# Mutating a minibinder against a bacterial Fido domain

A histidine at the start of the family's signature loop is the most distinctive residue of this site, on a bacterial Fido domain-containing protein. All structures and binding outcomes here are computed predictions, not measurements.

Target sequence: MTDEFIRRVHQDMFGGIWDWAGKYRTGSTNIGIDWHQIPEQIAQIVGDFEFWNSPQSKMDAVEIAARLQNRLTRVHPFKNGNGRHARLITDIFFHSQGHKLPQWPQLQMLPRGDIIRNQYVLAMRKADMEDYRDLIKFIEQWL

Starting binder, 74 residues: MSDELSEKEKELVKKAREEAKLILLIVAVLVEEYGVKSPSGDGVKKTKEEVEDVKENYSEEEMRDVLENVEEGY

Co-folded model of the target and the binder:
């Protein structure tokens, strides 16, 4: 997990679609942090991940994945594609651990008011406040 | 995580890219055919066949739900 890897995954997902794929945004969006802070905040996510994935933390893979996914989405480092990018980063992480992958529902295709979508959105909003319990349960439901 | 992707990781990226393209085609059709404001970024490269397929398979309401989901950033 590195800054370069995070950018390259977005480039690989979207490079045929957007000329800015793989580049952190340099402007404000409706969601996410002040773009001036993105490099530092991504570096903090990378450092936190190295600790979470270390033997000292004893954190299990599902909690690591939940934290990683939410922290990336909270930063919102790209102009677009952040949700799908964060879930793909989570899948790559699970694979690297020899862990089973979640069979994610097609969250962005679900209608307004769908129970599954509402569960995910509420879990992510709680995770924004450092309460990952519902996001962990959501991921576990799809393993 | 490696700086170079394994074959399995490349498969995951390819699948995610294909799914992302569908979402973005839906948003592009909504923007261009129904006059909705684009949420961000440049347009999506698309063919007439891709546009017609989206219009055949998704209602305006379904496309608006997709856009709302995209705009929430999840």
């Amino acid at each position: 997990m590195t800054d370069e890897f995070i950018r390259r995954v977005h480039q690989d997902m979207f490079g045929g679609i957007w000329d800015w794929a793989g580049k952190y945004r340099t402007g404000s969006t409706n969601i996410g942090i002040d773009w001036h802070q993105i490099p530092e905040q991504i570096a903090q996510i990378v450092g936190d991940f190295e600790f979470w994935n270390s033997p000292q933390s004893k954190m299990d893979a599902v909690e690591i994945a939940a934290r990683l996914q939410n922290r990336l989405t909270r930063v919102h480092p790209f102009k677009n594609g952040n949700g799908r990018h964060a879930r793909l980063i989570t899948d790559i992480f699970f694979h690297s651990q020899g862990h089973k992958l979640p069979q994610w529902p097609q969250l962005q295709m679900l209608p307004r008011g769908d129970i599954i979508r509402n569960q995910y959105v509420l879990a992510m909003r709680k995770a924004d406040m450092e309460d990952y319990r519902d996001l962990i349960k959501f991921i576990e439901q799809w393993l | 995580m490696s700086d170079e992707l394994s074959e399995k990781e490349k498969e995951l990226v390819k699948k995610a890219r294909e799914e992302a393209k569908l979402i973005l085609l839906i948003v592009a059709v909504l923007v261009e055919e129904y006059g909705v404001k684009s949420p961000s970024g440049d347009g999506v490269k698309k063919t007439k066949e891709e546009v017609e397929d989206v219009k055949e398979n998704y209602s305006e309401e379904e496309m608006r739900d997709v856009l709302e989901n995209v705009e929430e950033g999840y």

Each variant mutates the reference, the best binder so far, and its mutations carry forward only if it becomes the new reference.

1. Ala20Lys, Asp42Glu, Val44Gln and Val70Ala come together. Ala20, in helix 1, rests on target Phe14, while the other three only graze the target. The variant is predicted to bind much more weakly. Lys20 reaches target Trp18 and Asn80, but binder Leu24 loses target Phe14. A long cation may fit poorly near target Arg84, though no mutation is isolated.

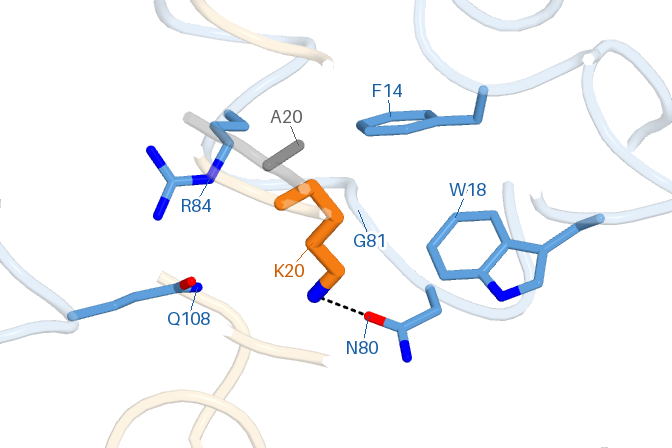
Ala20Lys (old side chain gray, new orange) with target residues in blue, including Phe14, Trp18, Asn80 and Arg84. Throughout, dashed lines are the polar contacts of just the one model drawn; the discussion ignores those that don't recur across predictions.

2. Leu12Lys replaces a helix 1 leucine lying against target Asp91, Ile92 and Leu101, and Glu68Gln neutralizes a salt-bridge partner of target Arg112. The pair is predicted to destabilize the complex greatly. Lys12 pairs with Asp91 but leaves Ile92, and Gln68 hydrogen-bonds to Arg112. The new salt bridge probably cannot repay the lost packing and lost ion pair.

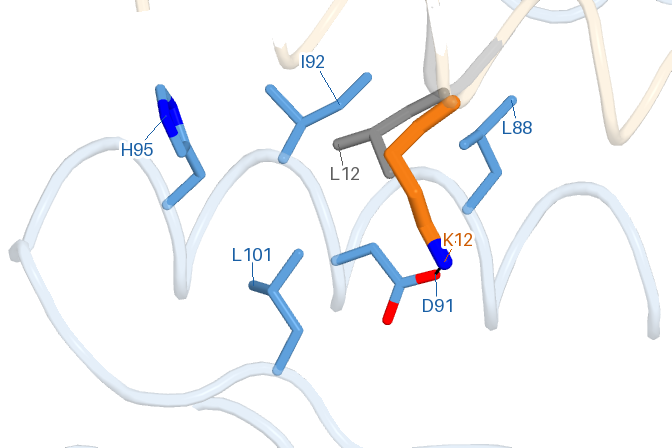
Leu12Lys beside target Asp91, Ile92 and Leu101.

3. Gly41Val alters a loop residue with no lasting contact, while Asp65Glu lengthens a helix 3 acid that touches target Pro111 and holds both the backbone and side chain of target Arg112. By the score, the result is inferior. Glu65 keeps only Pro111 and Val41 finds no partner, suggesting that the extra methylene misplaces the carboxylate.

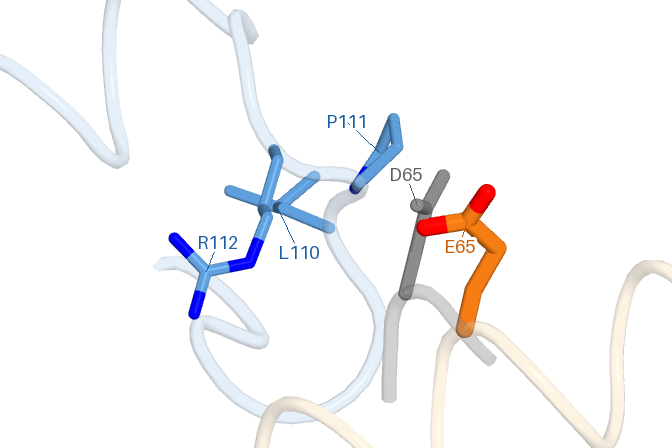
Asp65Glu beside target Pro111 and Arg112.

4. Asp65Glu returns with Ser2Asp, Glu9Ser and Glu71Lys. Glu9 lies against target Ile92 and His95, whereas Ser2 and Glu71 make glancing contacts. The set is predicted to be very harmful. The binder cannot be placed reliably, so no contacts explain why.

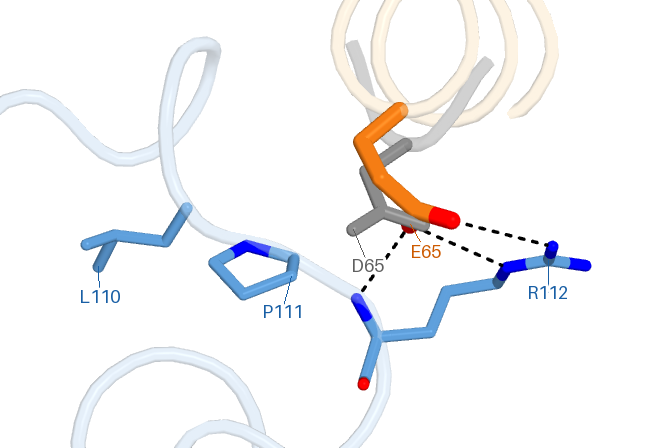
Asp65Glu with target Leu110, Pro111 and Arg112.

5. Ile23Val trims a helix 1 residue touching target Gln108 and Met109, and Val44Ile enlarges a loop residue brushing target Ile17. This variant is predicted to bind more tightly and becomes the reference. Val23 keeps both partners and Ile44 settles onto Ile17, although binder Glu19 loses its salt bridge to target Arg84. Better hydrophobic packing is a plausible reason, but either mutation could be responsible.

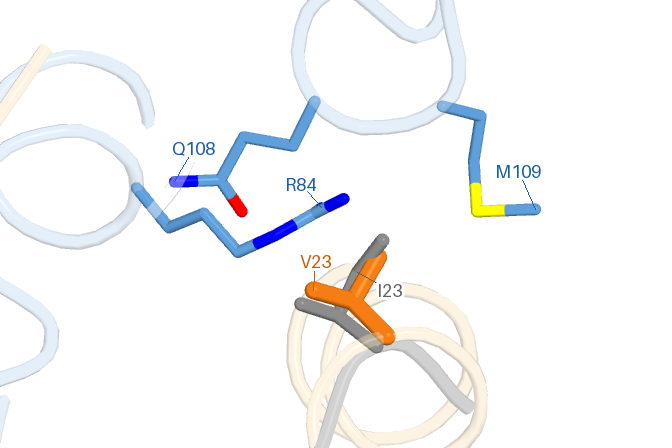
Ile23Val with target Arg84, Gln108 and Met109.

6. Leu12Glu and Ala20Asp put acids where the binder meets target Ile92 and Phe14, respectively. They come with Arg64Tyr, at a position without steady contact, and Gly73Ala, where the binder skims the loop around target His76. The combination is far inferior by the score and yields no trustworthy pose. Burying charges on nonpolar surface may be costly, but that is conjecture.

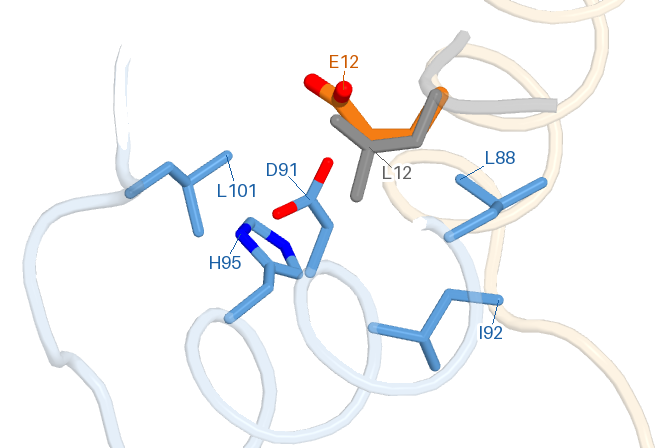
Leu12Glu with target Asp91, Ile92 and Leu101.

7. Leu12Ile reshapes the side chain on target Asp91, Ile92 and Leu101, and Asp42Pro replaces a loop residue hydrogen-bonded to target Trp20. Weaker binding is predicted. Ile12 touches target His95 and Leu101 but leaves Asp91 and Ile92, and Pro42 has no lasting partner. Either the shifted branch or the lost hydrogen bond could account for it.

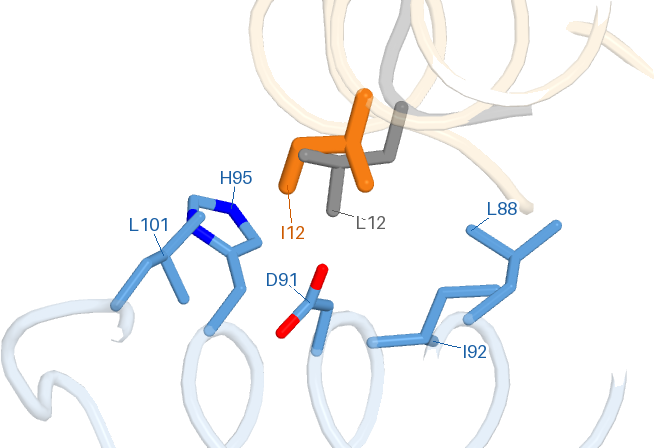
Leu12Ile among target Asp91, Ile92, His95 and Leu101.

8. Val23Lys changes the valine on target Gln108 and Met109, and Val70Asn a helix 3 valine just reaching target Asn80 and Gln108. Together they are predicted to destabilize the complex severely. Lys23 leaves Met109 and sits close to target Arg84, so charge repulsion is a likely contributor. Asn70 makes only faint contacts.

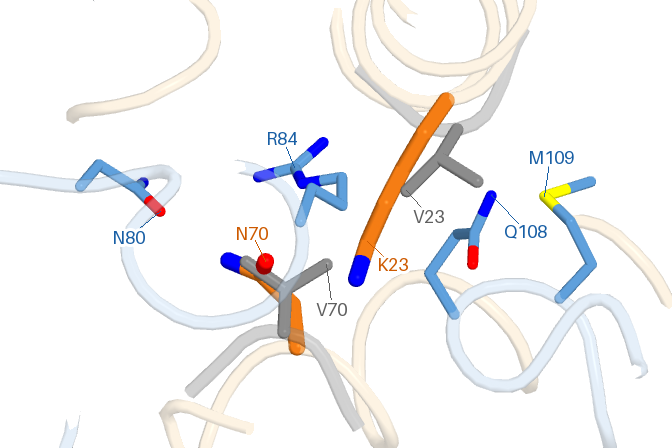
Val23Lys and Val70Asn with target Asn80, Arg84, Gln108 and Met109.

9. Lys8Ser shortens a helix 1 residue leaning on target His95, and Gly73Asp adds a side chain where the binder's tail skims target His76, Asn82 and Gly83. The pair is predicted to stabilize the complex, giving a new reference. Ser8 hydrogen-bonds to His95. Asp73 hydrogen-bonds to target His76 and Asn82 and to the target backbone from Gly81 to Gly83. This loop appears to cradle the carboxylate, as runs of backbone amides often do with anions.

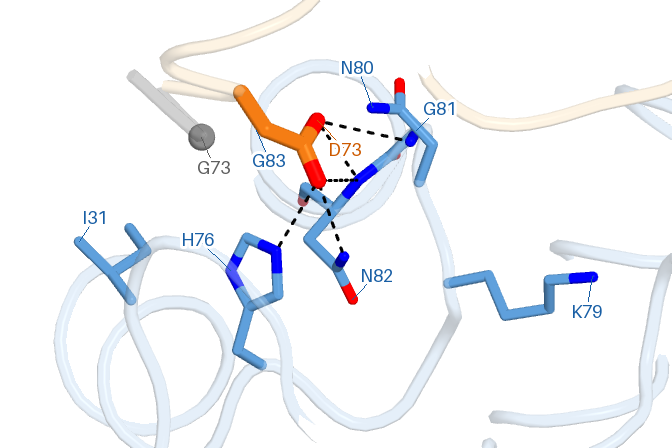
Gly73Asp with target His76, Asn80, Gly81, Asn82 and Gly83.

10. Ala20Ser adds a hydroxyl to the residue on target Phe14, and Gly43Ile enlarges a loop position grazing target Ile17. They are predicted to be harmless but no help, so the reference stands. Ser20 keeps Phe14 and Ile43 makes no steady contact, leaving the interface much as it was.

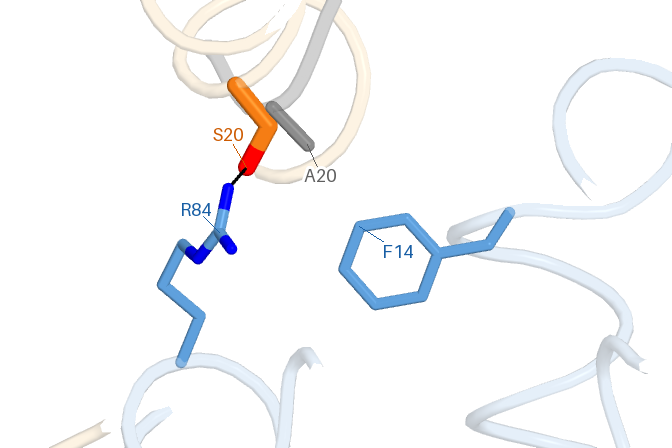
Ala20Ser with target Phe14 and Arg84.

11. Glu19Asp shortens a helix 1 acid that currently has no partner, and Ala20Leu adds bulk against target Phe14. This variant is inferior by the score. Leu20 touches Phe14 and target Arg84, while binder Leu12 loses target Asp91 and Leu101. The larger side chain may nudge the helix out of its seat.

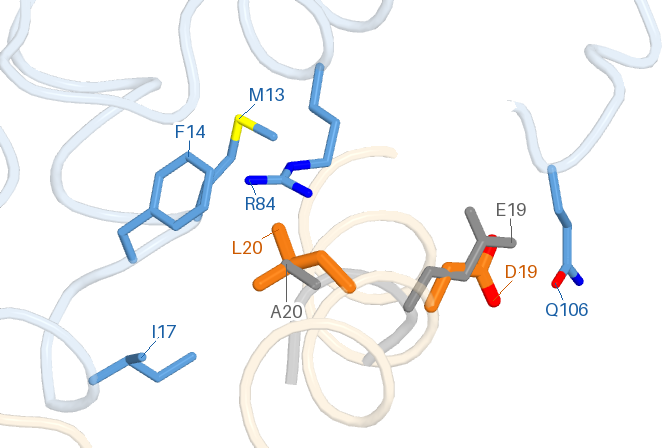
Ala20Leu and Glu19Asp with target Phe14, Arg84 and Gln106.

12. Ser40Ala replaces a loop serine hydrogen-bonded to target Asn80, and Asp73Gly removes the carboxylate held by target His76 and Asn82. The change is predicted to be harmful. Ala40 gains a backbone hydrogen bond to target Trp18, but Gly73 loses the whole polar network. Alongside variant 9 this supports a role for Asp73, although it never changes alone.

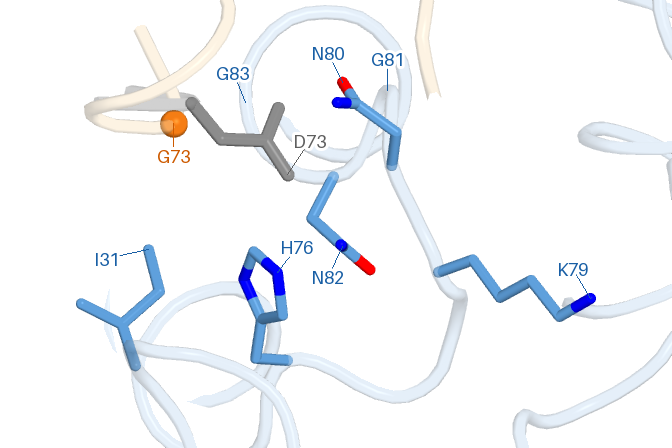
Asp73Gly with target His76, Gly81, Asn82 and Gly83.

13. Ala20Ser and Gly43Ile return with Leu24Glu and Asp42Ser. Leu24, in helix 1, lies on target Phe14 and Trp18, and Asp42 now lacks a steady contact. The variant is superior by the score, and all four mutations enter the reference. Glu24 lies along target Ile17 and Trp18 and forms a salt bridge with target Arg84, to which Ser20 also hydrogen-bonds. Ser42 bonds to target Trp20. Since variant 10 is neutral, the gain probably needs Glu24 or Ser42, perhaps helped by Ser20.

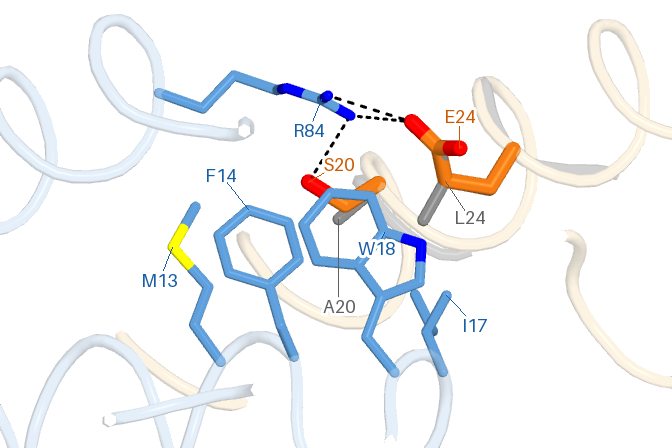
Leu24Glu and Ala20Ser with target Phe14, Ile17, Trp18 and Arg84.

14. Asp3Asn alters a residue whose backbone bonds to target Arg8, and Ala16Trp enlarges a helix 1 residue on target Met13 and Leu88. Predicted binding is about the same, and neither is kept. Trp16 spreads over target Arg84, Arg87, Leu88 and Trp104 and bonds to target Asp91, while Asn3 switches to target Thr2. The added contacts bring no evident net gain.

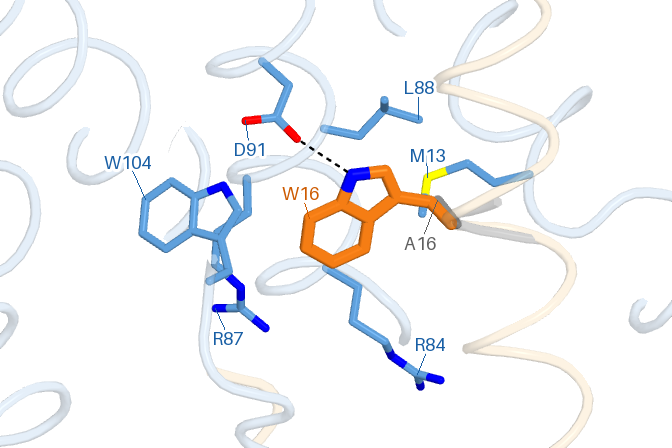
Ala16Trp among target Arg84, Arg87, Leu88, Asp91 and Trp104.

15. Glu19Lys reverses the charge of a residue now hydrogen-bonded to target Gln106, and Glu71Asp shortens a helix 3 residue whose backbone bonds to target Asn30. The variant is level by the score, so the reference stays. Lys19 scarcely reaches Gln106, and Asp71 still bonds to Asn30. Both side chains seem peripheral.

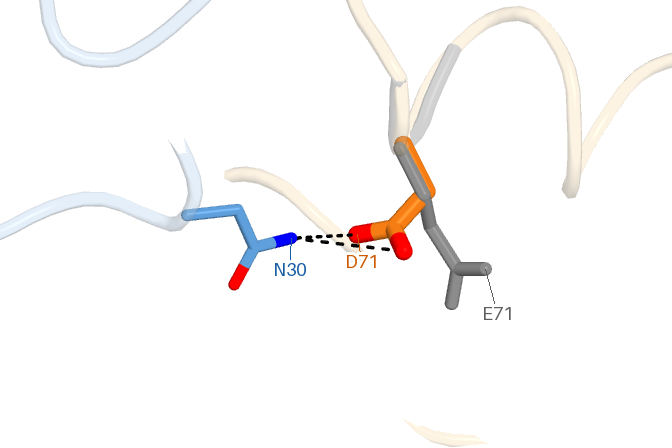
Glu71Asp beside target Asn30.

16. Ile44Ser replaces the loop residue resting on target Ile17, and Val70Phe enlarges one whose backbone bonds to target Asn80. This binder is predicted to bind more weakly. Phe70 adds packing against target Trp18 and Asn80, but Ser44 nearly lets go of Ile17, and binder Ser20 loses target Phe14. Lost hydrophobic contact or crowding by the ring could be responsible.

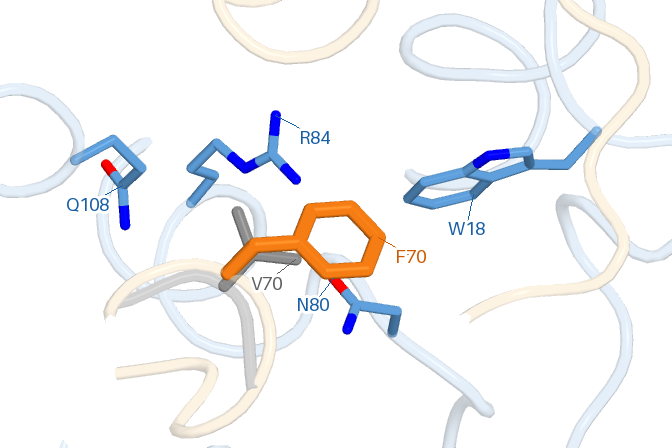
Val70Phe with target Trp18, Asn80, Arg84 and Gln108.

The best design overall is variant 13, predicted to bind far more tightly than the start. It carries Lys8Ser, Ala20Ser, Ile23Val, Leu24Glu, Asp42Ser, Gly43Ile, Val44Ile and Gly73Asp.

Final sequence: MSDELSESEKELVKKAREESKLVELIVAVLVEEYGVKSPSGSIIKKTKEEVEDVKENYSEEEMRDVLENVEEDY

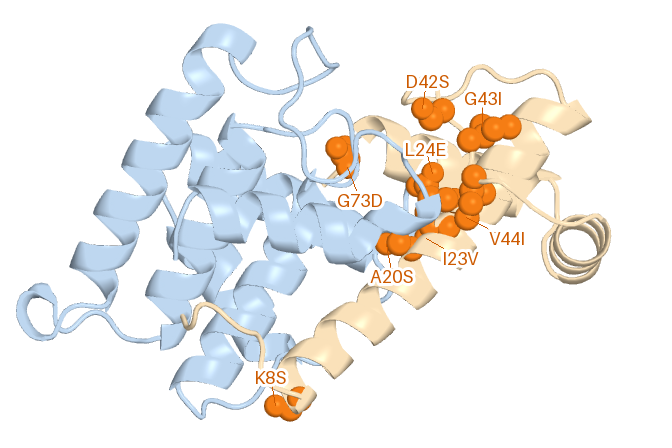
The final complex, with the target pale blue, the binder pale orange and side chains that differ from the start as orange spheres.

The predictions favor a binder that combines nonpolar packing with well-placed acids. The packing comes from leucine at binder position 12 on target Ile92 and Leu101, valine at 23 by target Met109, and isoleucine at 44 on target Ile17. The acids are aspartate at 73, in the loop from target His76 to Gly83, and glutamate at 24, facing target Arg84, with a small residue nearby at 20. Binder Asn69 and Tyr74 also make extensive contacts but are never varied, while positions 16, 19 and 71 appear tolerant.

The predictions disfavor charge at binder position 12, bulk or charge at 20, lysine at 23, a longer acid at 65 and serine at 44. Because every variant combines mutations, each of these preferences remains an inference.